The target is Trafficking protein particle complex subunit 2, from Fungi.

Target sequence: MSYYFVIISPTDTPLFELTFGTSKAGGDGVARFRNGETARYMNQFIVHAALDVVEEVQWLTPNMWLKVIDNYAPTNSHISCFITGTNVRFMLLHQPSAISNASAGTRSSTISSTSIPQNPTSPQTEEAIRQFMNEAFELWVKTLMNPFYTIGKPIKSPVFRQRVVAAGRKWL

Starting binder: GRGRRRPLSEDELIEIENKMFSGEGPLSEDELAQYQEAIEGDKDLFEEVLETYKENPSDYPKEFQKWFESQ

Folding the sequences together gives this model.
Amino acid sequence: MSYYFVIISPTDTPLFELTFGTSKAGGDGVARFRNGETARYMNQFIVHAALDVVEEVQWLTPNMWLKVIDNYAPTNSHISCFITGTNVRFMLLHQPSAISNASAGTRSSTISSTSIPQNPTSPQTEEAIRQFMNEAFELWVKTLMNPFYTIGKPIKSPVFRQRVVAAGRKWL
Amino acid sequence: GRGRRRPLSEDELIEIENKMFSGEGPLSEDELAQYQEAIEGDKDLFEEVLETYKENPSDYPKEFQKWFESQ
């Protein structure tokens, strides 16, 4: 499973971005998206287009956890959303990892990739993403309580990034 | 420093980082020392600081730059 995580401000600007792969079931923590080198821009586009869907569905429930709210079929991508009362959107794109020949030069993990099928729509995947979003939300709440953080500015803190990476390893 | 110090919490470390990045004044000697000690004691934190530092070294105080580049 490969992941693209972004925290999006109420004005649709990115506050924080992270790309990573699963550390579970023999994963090496490296994202391998189906679009290869173009995935960086395509995933940004897919997630920002999904914000239109978030605007439609967020008013249908009092819950911050909206679950999967959009899909992008060409890459088998699924976009989950956790939204705050101040309209900060935590977006996670996930897709089954591509088998990559690009790591043939590194010999690190692609040959040892698990044969277990990746199921991006399983209840286990959904629960893992929910737990990750809850940890990311707790970190963000603590950042807001910081008197030196300017609301609306990118989150540059290495400690914050370390904690989000750790939450990804723990749940995803 | 003040002799014995407790390890800072993650929230306290983030506060120091945000103070550095906001430009709202220099870190105290104790704040700088505590942040440096946290980096020295945590390899994962060192790697995240290194990545952030490479993007914009000038976001960090000059004293931190000198220390970090000697690491």

All structures and binding changes described here were predicted by computation, and none was measured.

## Design 1: Glu10Met

Glu10, in the binder's first helix, lay against target Val159 and formed a salt bridge with target Arg163. Replacing it with methionine was predicted to be neutral, so the starting binder remained the parent. Met10 rested against target Leu139, Phe160 and Arg163, while binder Glu15 lost contact with target Pro147. The new hydrophobic contacts may have offset the missing salt bridge.

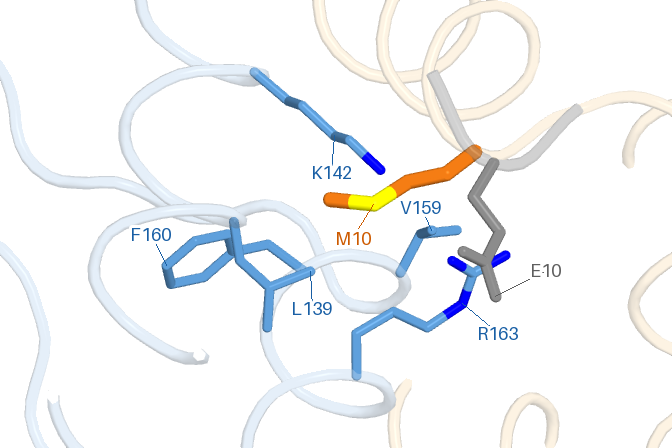
Glu10Met near target Leu139, Phe160 and Arg163, with the old side chain gray, the new one orange and target residues blue. Only one of the repeated predictions is pictured each time, with dashes for its possible hydrogen bonds; the text follows the consensus of the predictions, so the two can differ.

## Design 2: Asp42Tyr

Tyrosine replaced Asp42, a binder loop residue hydrogen-bonded to target Gln162. The design scored far below the parent. Its bound position was uncertain, so one can only suggest that the ring was too bulky for this spot.

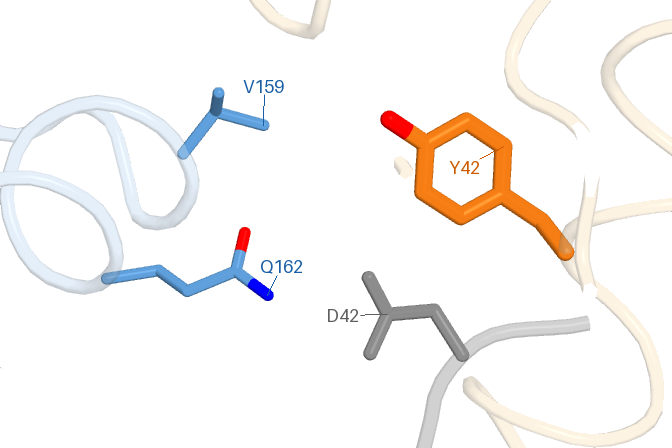
Asp42Tyr overlaid on the parent's pose, beside target Val159 and Gln162.

## Design 3: Asp44Leu and Leu45Asn

In the binder's third helix, Asp44 touched target Gln162 and paired with Arg169, while Leu45 covered target Pro158 and Val159. Together, Asp44Leu and Leu45Asn were predicted to be strongly deleterious. No reliable complex emerged. Losing a salt bridge or placing an amide on a nonpolar patch could each have been responsible.

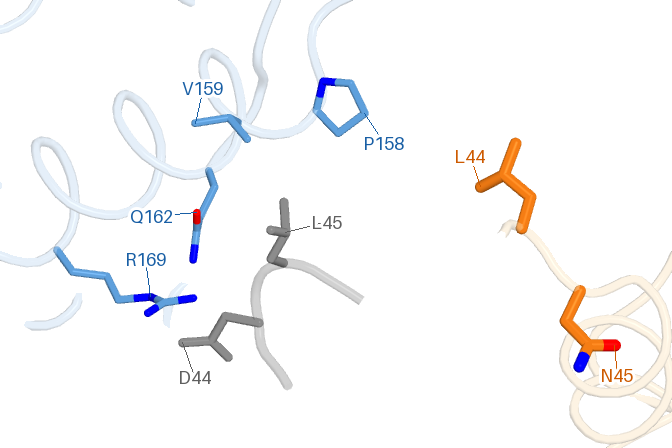
Asp44Leu and Leu45Asn superimposed on the parent, with target Pro158, Val159, Gln162 and Arg169.

## Design 4: Glu10Ala and Val49Ala

Alanine replaced both Glu10, which contacted target Val159 and Arg163, and third-helix Val49, which touched target Pro158. Predicted binding was greatly reduced, and the binder could not be placed reliably. Since position 10 had tolerated methionine, lost side-chain bulk seems a likelier cause than lost charge alone, though neither substitution was isolated.

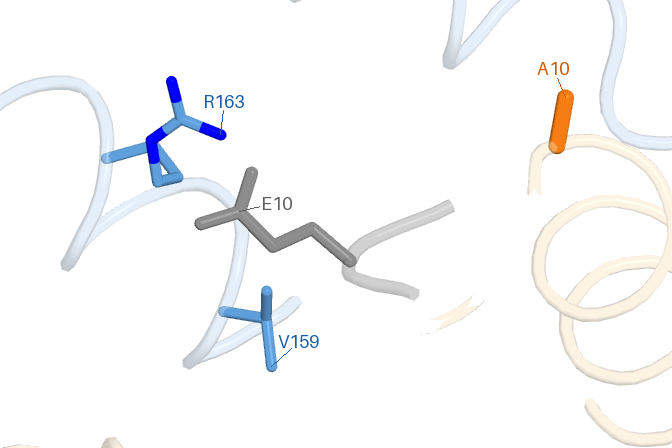
Glu10Ala on the parent's pose, near target Val159 and Arg163.

## Design 5: Leu13Ser and Glu17Asn

In the binder's first helix, Leu13 touched target Val159. Binder Glu17 lay along target Ser157, Pro158 and Val159, hydrogen-bonding to the serine and the valine backbone. With Leu13Ser and Glu17Asn, the predicted effect was strongly negative. The resulting geometry was uncertain, but both shorter residues may have loosened the hold around target Val159.

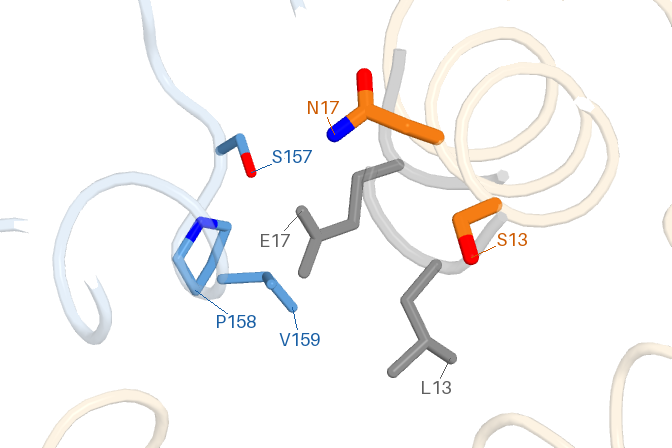
Leu13Ser and Glu17Asn overlaid on the parent, with target Ser157, Pro158 and Val159.

## Design 6: Glu15Asp and Tyr60Phe

Binder Glu15, in the first helix, contacted target loop residues Asn146, Pro147 and Phe148, while binder loop residue Tyr60 only grazed target Pro158. Combining Glu15Asp with Tyr60Phe was expected to reduce affinity. Asp15 hydrogen-bonded to target Asn146 but gave up the broader packing, and Phe60 made no consistent contact. The shorter acid may explain the drop, although it was not tested alone.

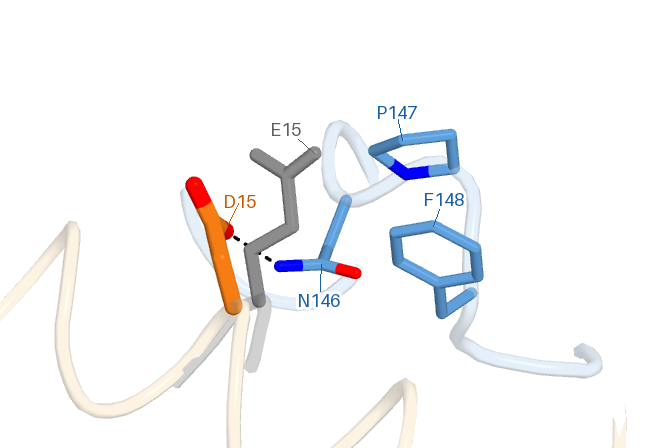
Glu15Asp beside target Asn146, Pro147 and Phe148.

## Design 7: Glu17Asn

Here asparagine alone replaced Glu17, the hydrogen-bond partner of target Ser157 and the Val159 backbone. This design also scored far below the parent, without a dependable bound structure. The substitution was therefore damaging even with binder Leu13 intact, probably because asparagine lacks glutamate's reach and charge.

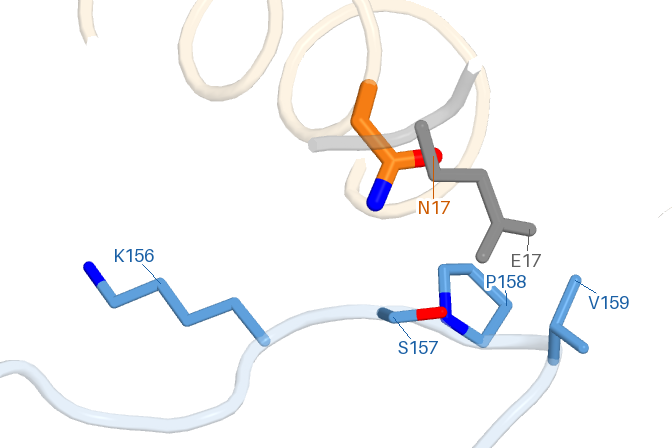
Glu17Asn with target Lys156, Ser157, Pro158 and Val159.

## Design 8: Asp44Pro

Proline took the place of binder Asp44, which had contacted target Gln162 and Arg169. Predicted binding fell sharply, and the new contacts could not be determined. Proline removes the charge and can distort a helix, and either effect might have mattered.

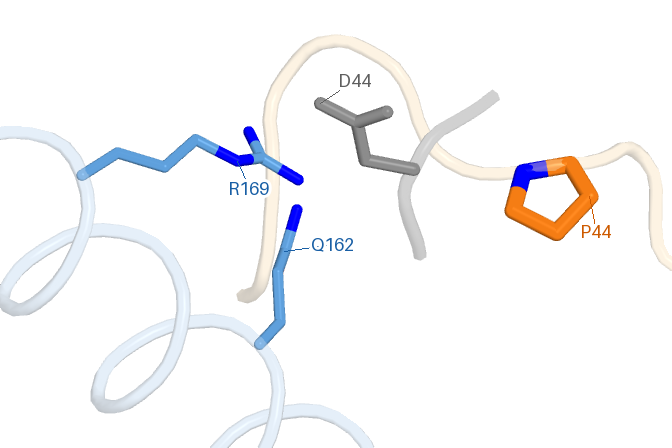
Asp44Pro superimposed on the parent, near target Gln162 and Arg169.

## Design 9: Leu13Val

Binder Leu13, resting against target Val159, became valine. The substitution was predicted to be highly deleterious and left the binding mode unresolved. Valine is shorter and less comfortable in a helix, which suggests that hydrophobicity alone was insufficient here.

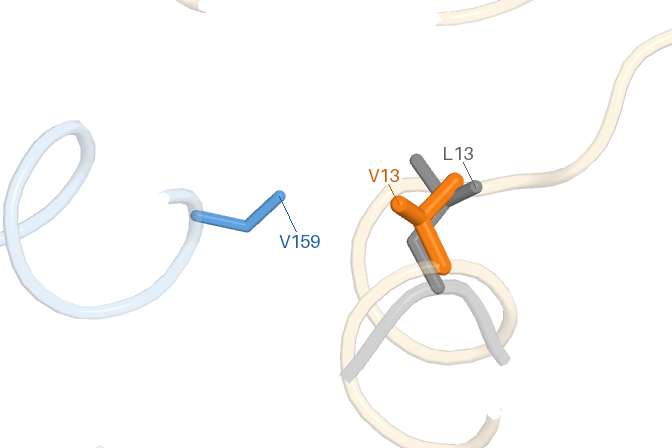
Leu13Val next to target Val159.

## Design 10: Glu17Leu

Leucine replaced Glu17, whose hydrogen bonds went to target Ser157 and Val159. This was expected to reduce affinity greatly. No trustworthy complex was obtained, but a hydrocarbon side chain cannot accept hydrogen bonds, so those target groups probably lost their partner.

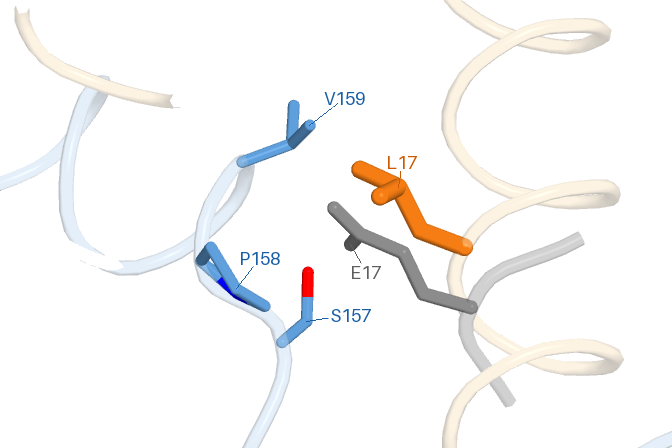
Glu17Leu on the parent's pose, with target Ser157, Pro158 and Val159.

## Design 11: Ile14Gln

Ile14, in the binder's first helix, sat against target Val159 and Phe160 and was changed to glutamine. The design scored above the parent and replaced it.

Gln14 kept both contacts, reached target Ser157 and hydrogen-bonded to target Thr143 and Arg163, although binder Asp11 lost contact with target Lys142. This hydrophobic-looking site evidently had polar groups within reach, and glutamine probably helped by engaging them while preserving the packing.

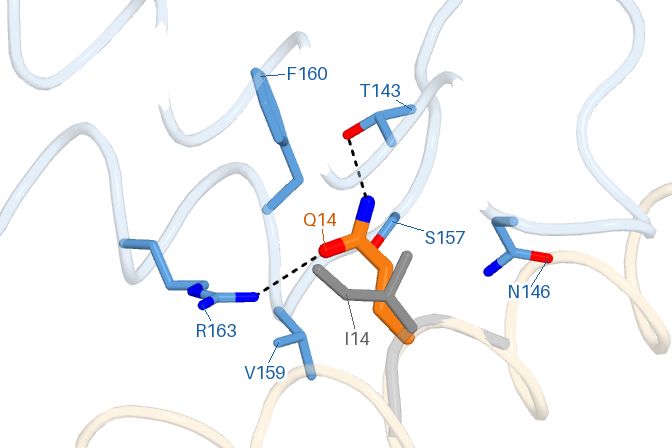
Ile14Gln among target Thr143, Ser157, Val159, Phe160 and Arg163.

## Design 12: Glu17Asp

In the new parent, Glu17, the partner of target Ser157 and Val159, was shortened to aspartate. The predicted effect was strongly negative, and the binder's placement was uncertain. Because the charge was retained, this result and the other position 17 variants suggest that the site needs an acceptor with glutamate's reach.

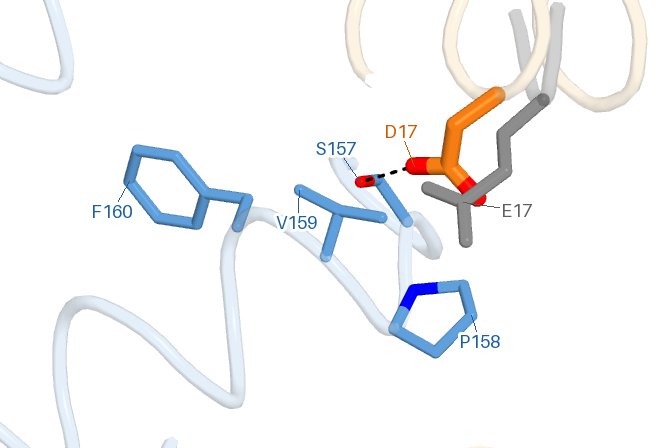
Glu17Asp near target Ser157, Pro158, Val159 and Phe160.

## Design 13: Gly25Glu

Glutamate replaced Gly25, a binder loop residue with no lasting target contact. Predicted binding was improved, and Glu25 was carried forward with Gln14.

The new side chain lay against target Phe148, which binder Glu15 no longer touched. Binder Asp11 also regained contact with target Lys142, now with a salt bridge. The gain may have come from extending the interface to the binder loop, from that charge pair, or from both.

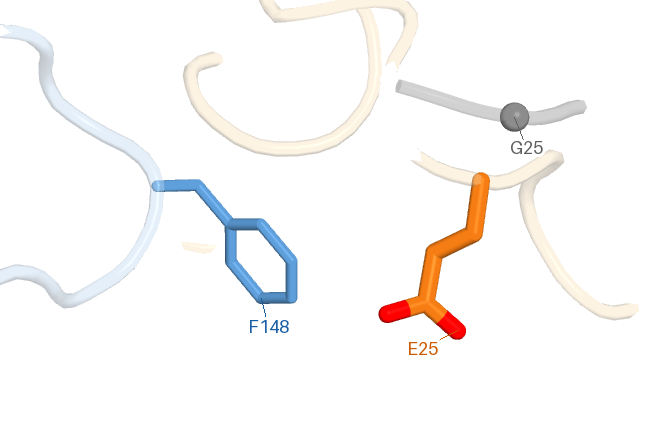
Gly25Glu beside target Phe148.

## Design 14: Lys19Leu

First-helix Lys19, which also leaned on target Phe148, became leucine. The design scored far below the parent and gave no reliable contacts to explain why. Perhaps a long, flexible lysine fitted along the ring better than a branched side chain.

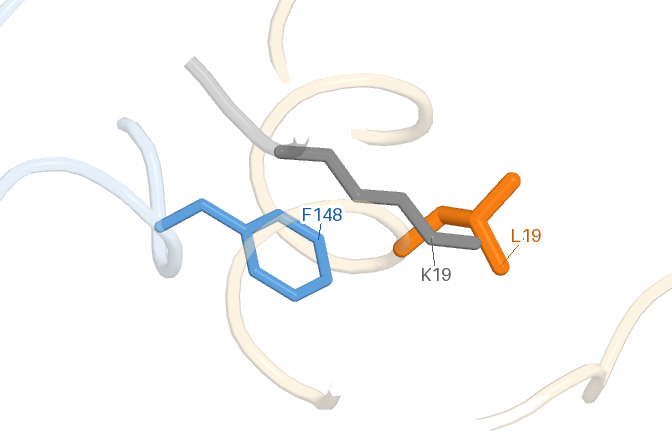
Lys19Leu overlaid on the parent, next to target Phe148.

## Design 15: Gln14His

Histidine replaced Gln14, which hydrogen-bonded to target Thr143 and Arg163 and touched Ser157, Val159 and Phe160. Predicted binding was greatly reduced. His14 still contacted target Thr143, Ser157, Val159 and Phe160, but both hydrogen bonds disappeared. The rigid ring probably filled the space without aligning its polar atoms.

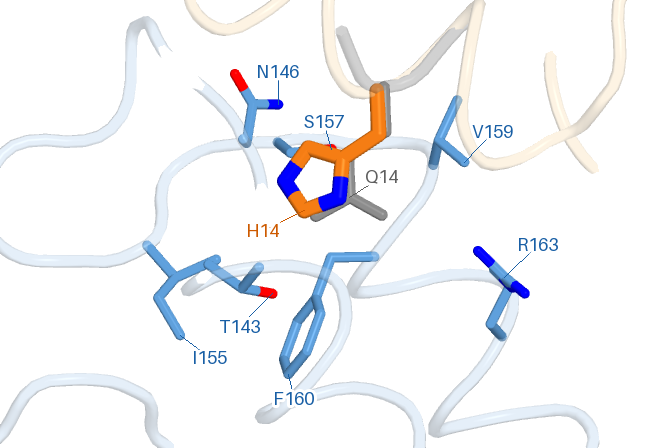
Gln14His among target Thr143, Ser157, Val159, Phe160 and Arg163.

## Design 16: Gln14Ile and Glu25Leu

Gln14, bonded to target Thr143 and Arg163, reverted to isoleucine, while Glu25, against target Phe148, became leucine. The pair was predicted to be strongly deleterious.

Ile14 touched only target Val159 and Phe160, and Leu25 merely brushed Phe148. Binder Glu10 and Leu13 regained contact with target Val159, as did Glu15 with target Phe148, but this did not compensate. A cost from the lost hydrogen bonds would fit design 11, though Leu25 may also have contributed.

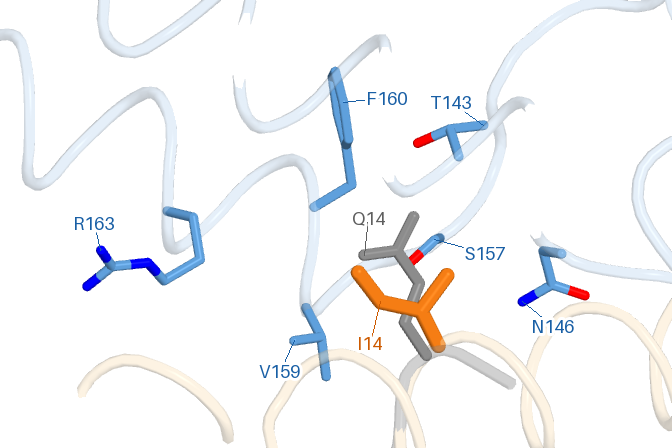
Gln14Ile with target Thr143, Val159, Phe160 and Arg163.

## Design 17: Glu10Met and Gln14Glu

Methionine replaced Glu10, salt-bridged to target Arg163, and glutamate replaced Gln14, hydrogen-bonded to target Thr143 and Arg163. The combination was expected to enhance affinity and was kept.

Glu14 took over the salt bridge to target Arg163, retained the Thr143 hydrogen bond and added a backbone hydrogen bond with target Asn146, while losing contact with Phe160. Met10 lay against target Val159 and Arg163. Elsewhere, binder Glu15 returned to target Phe148, and binder Asp42 lost its bond to target Gln162. Moving the charge to position 14 may have freed position 10 for nonpolar packing. Glu10Met had been neutral in the starting binder, but neither substitution was isolated in this parent.

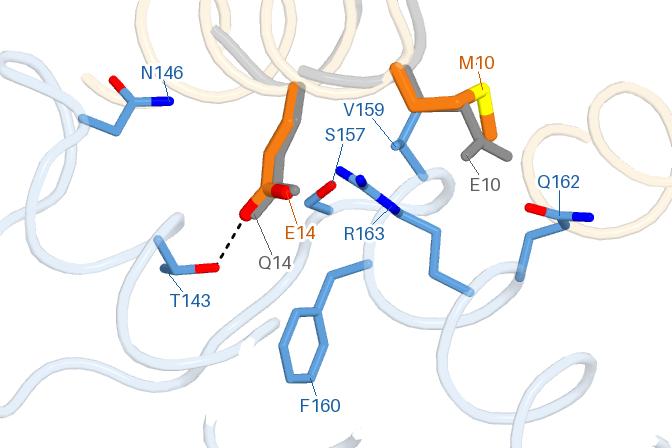
Glu10Met and Gln14Glu near target Thr143, Asn146, Val159 and Arg163.

## What the predictions favor

Design 17 was the best overall. Carrying Glu10Met, Ile14Glu and Gly25Glu, it scored far above the starting binder, with a confidently predicted interface.

Final binder: GRGRRRPLSMDELEEIENKMFSGEEPLSEDELAQYQEAIEGDKDLFEEVLETYKENPSDYPKEFQKWFESQ

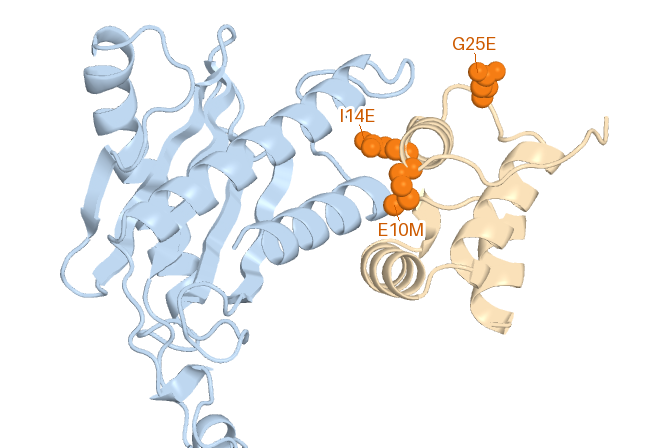
The final complex, with the target pale blue, the binder pale orange and side chains that differ from the start as orange spheres.

The predictions favored well-placed polar groups around a nonpolar patch at target Pro158 and Val159. Binder position 17 needed glutamate to reach target Ser157 and the Val159 backbone. Position 14 did best with glutamine or glutamate engaging target Thr143 and Arg163, the glutamate alongside Met10. Long side chains at binder Glu15, Lys19 and Glu25 suited target Phe148.

Binder Phe21, Leu45, Val49 and Thr52 surrounded target Pro158, while binder Asp11, Glu48 and Asp59 paired with target Lys142, Arg161 and Lys156, respectively. None of these was varied alone, so their roles rest mainly on the modelled structure.

The predictions argued against shortening Glu17 or making it nonpolar, and against histidine or isoleucine at 14, valine at 13, leucine at 19, tyrosine at 42 and proline at 44. Even conservative substitutions could be costly when they sacrificed reach.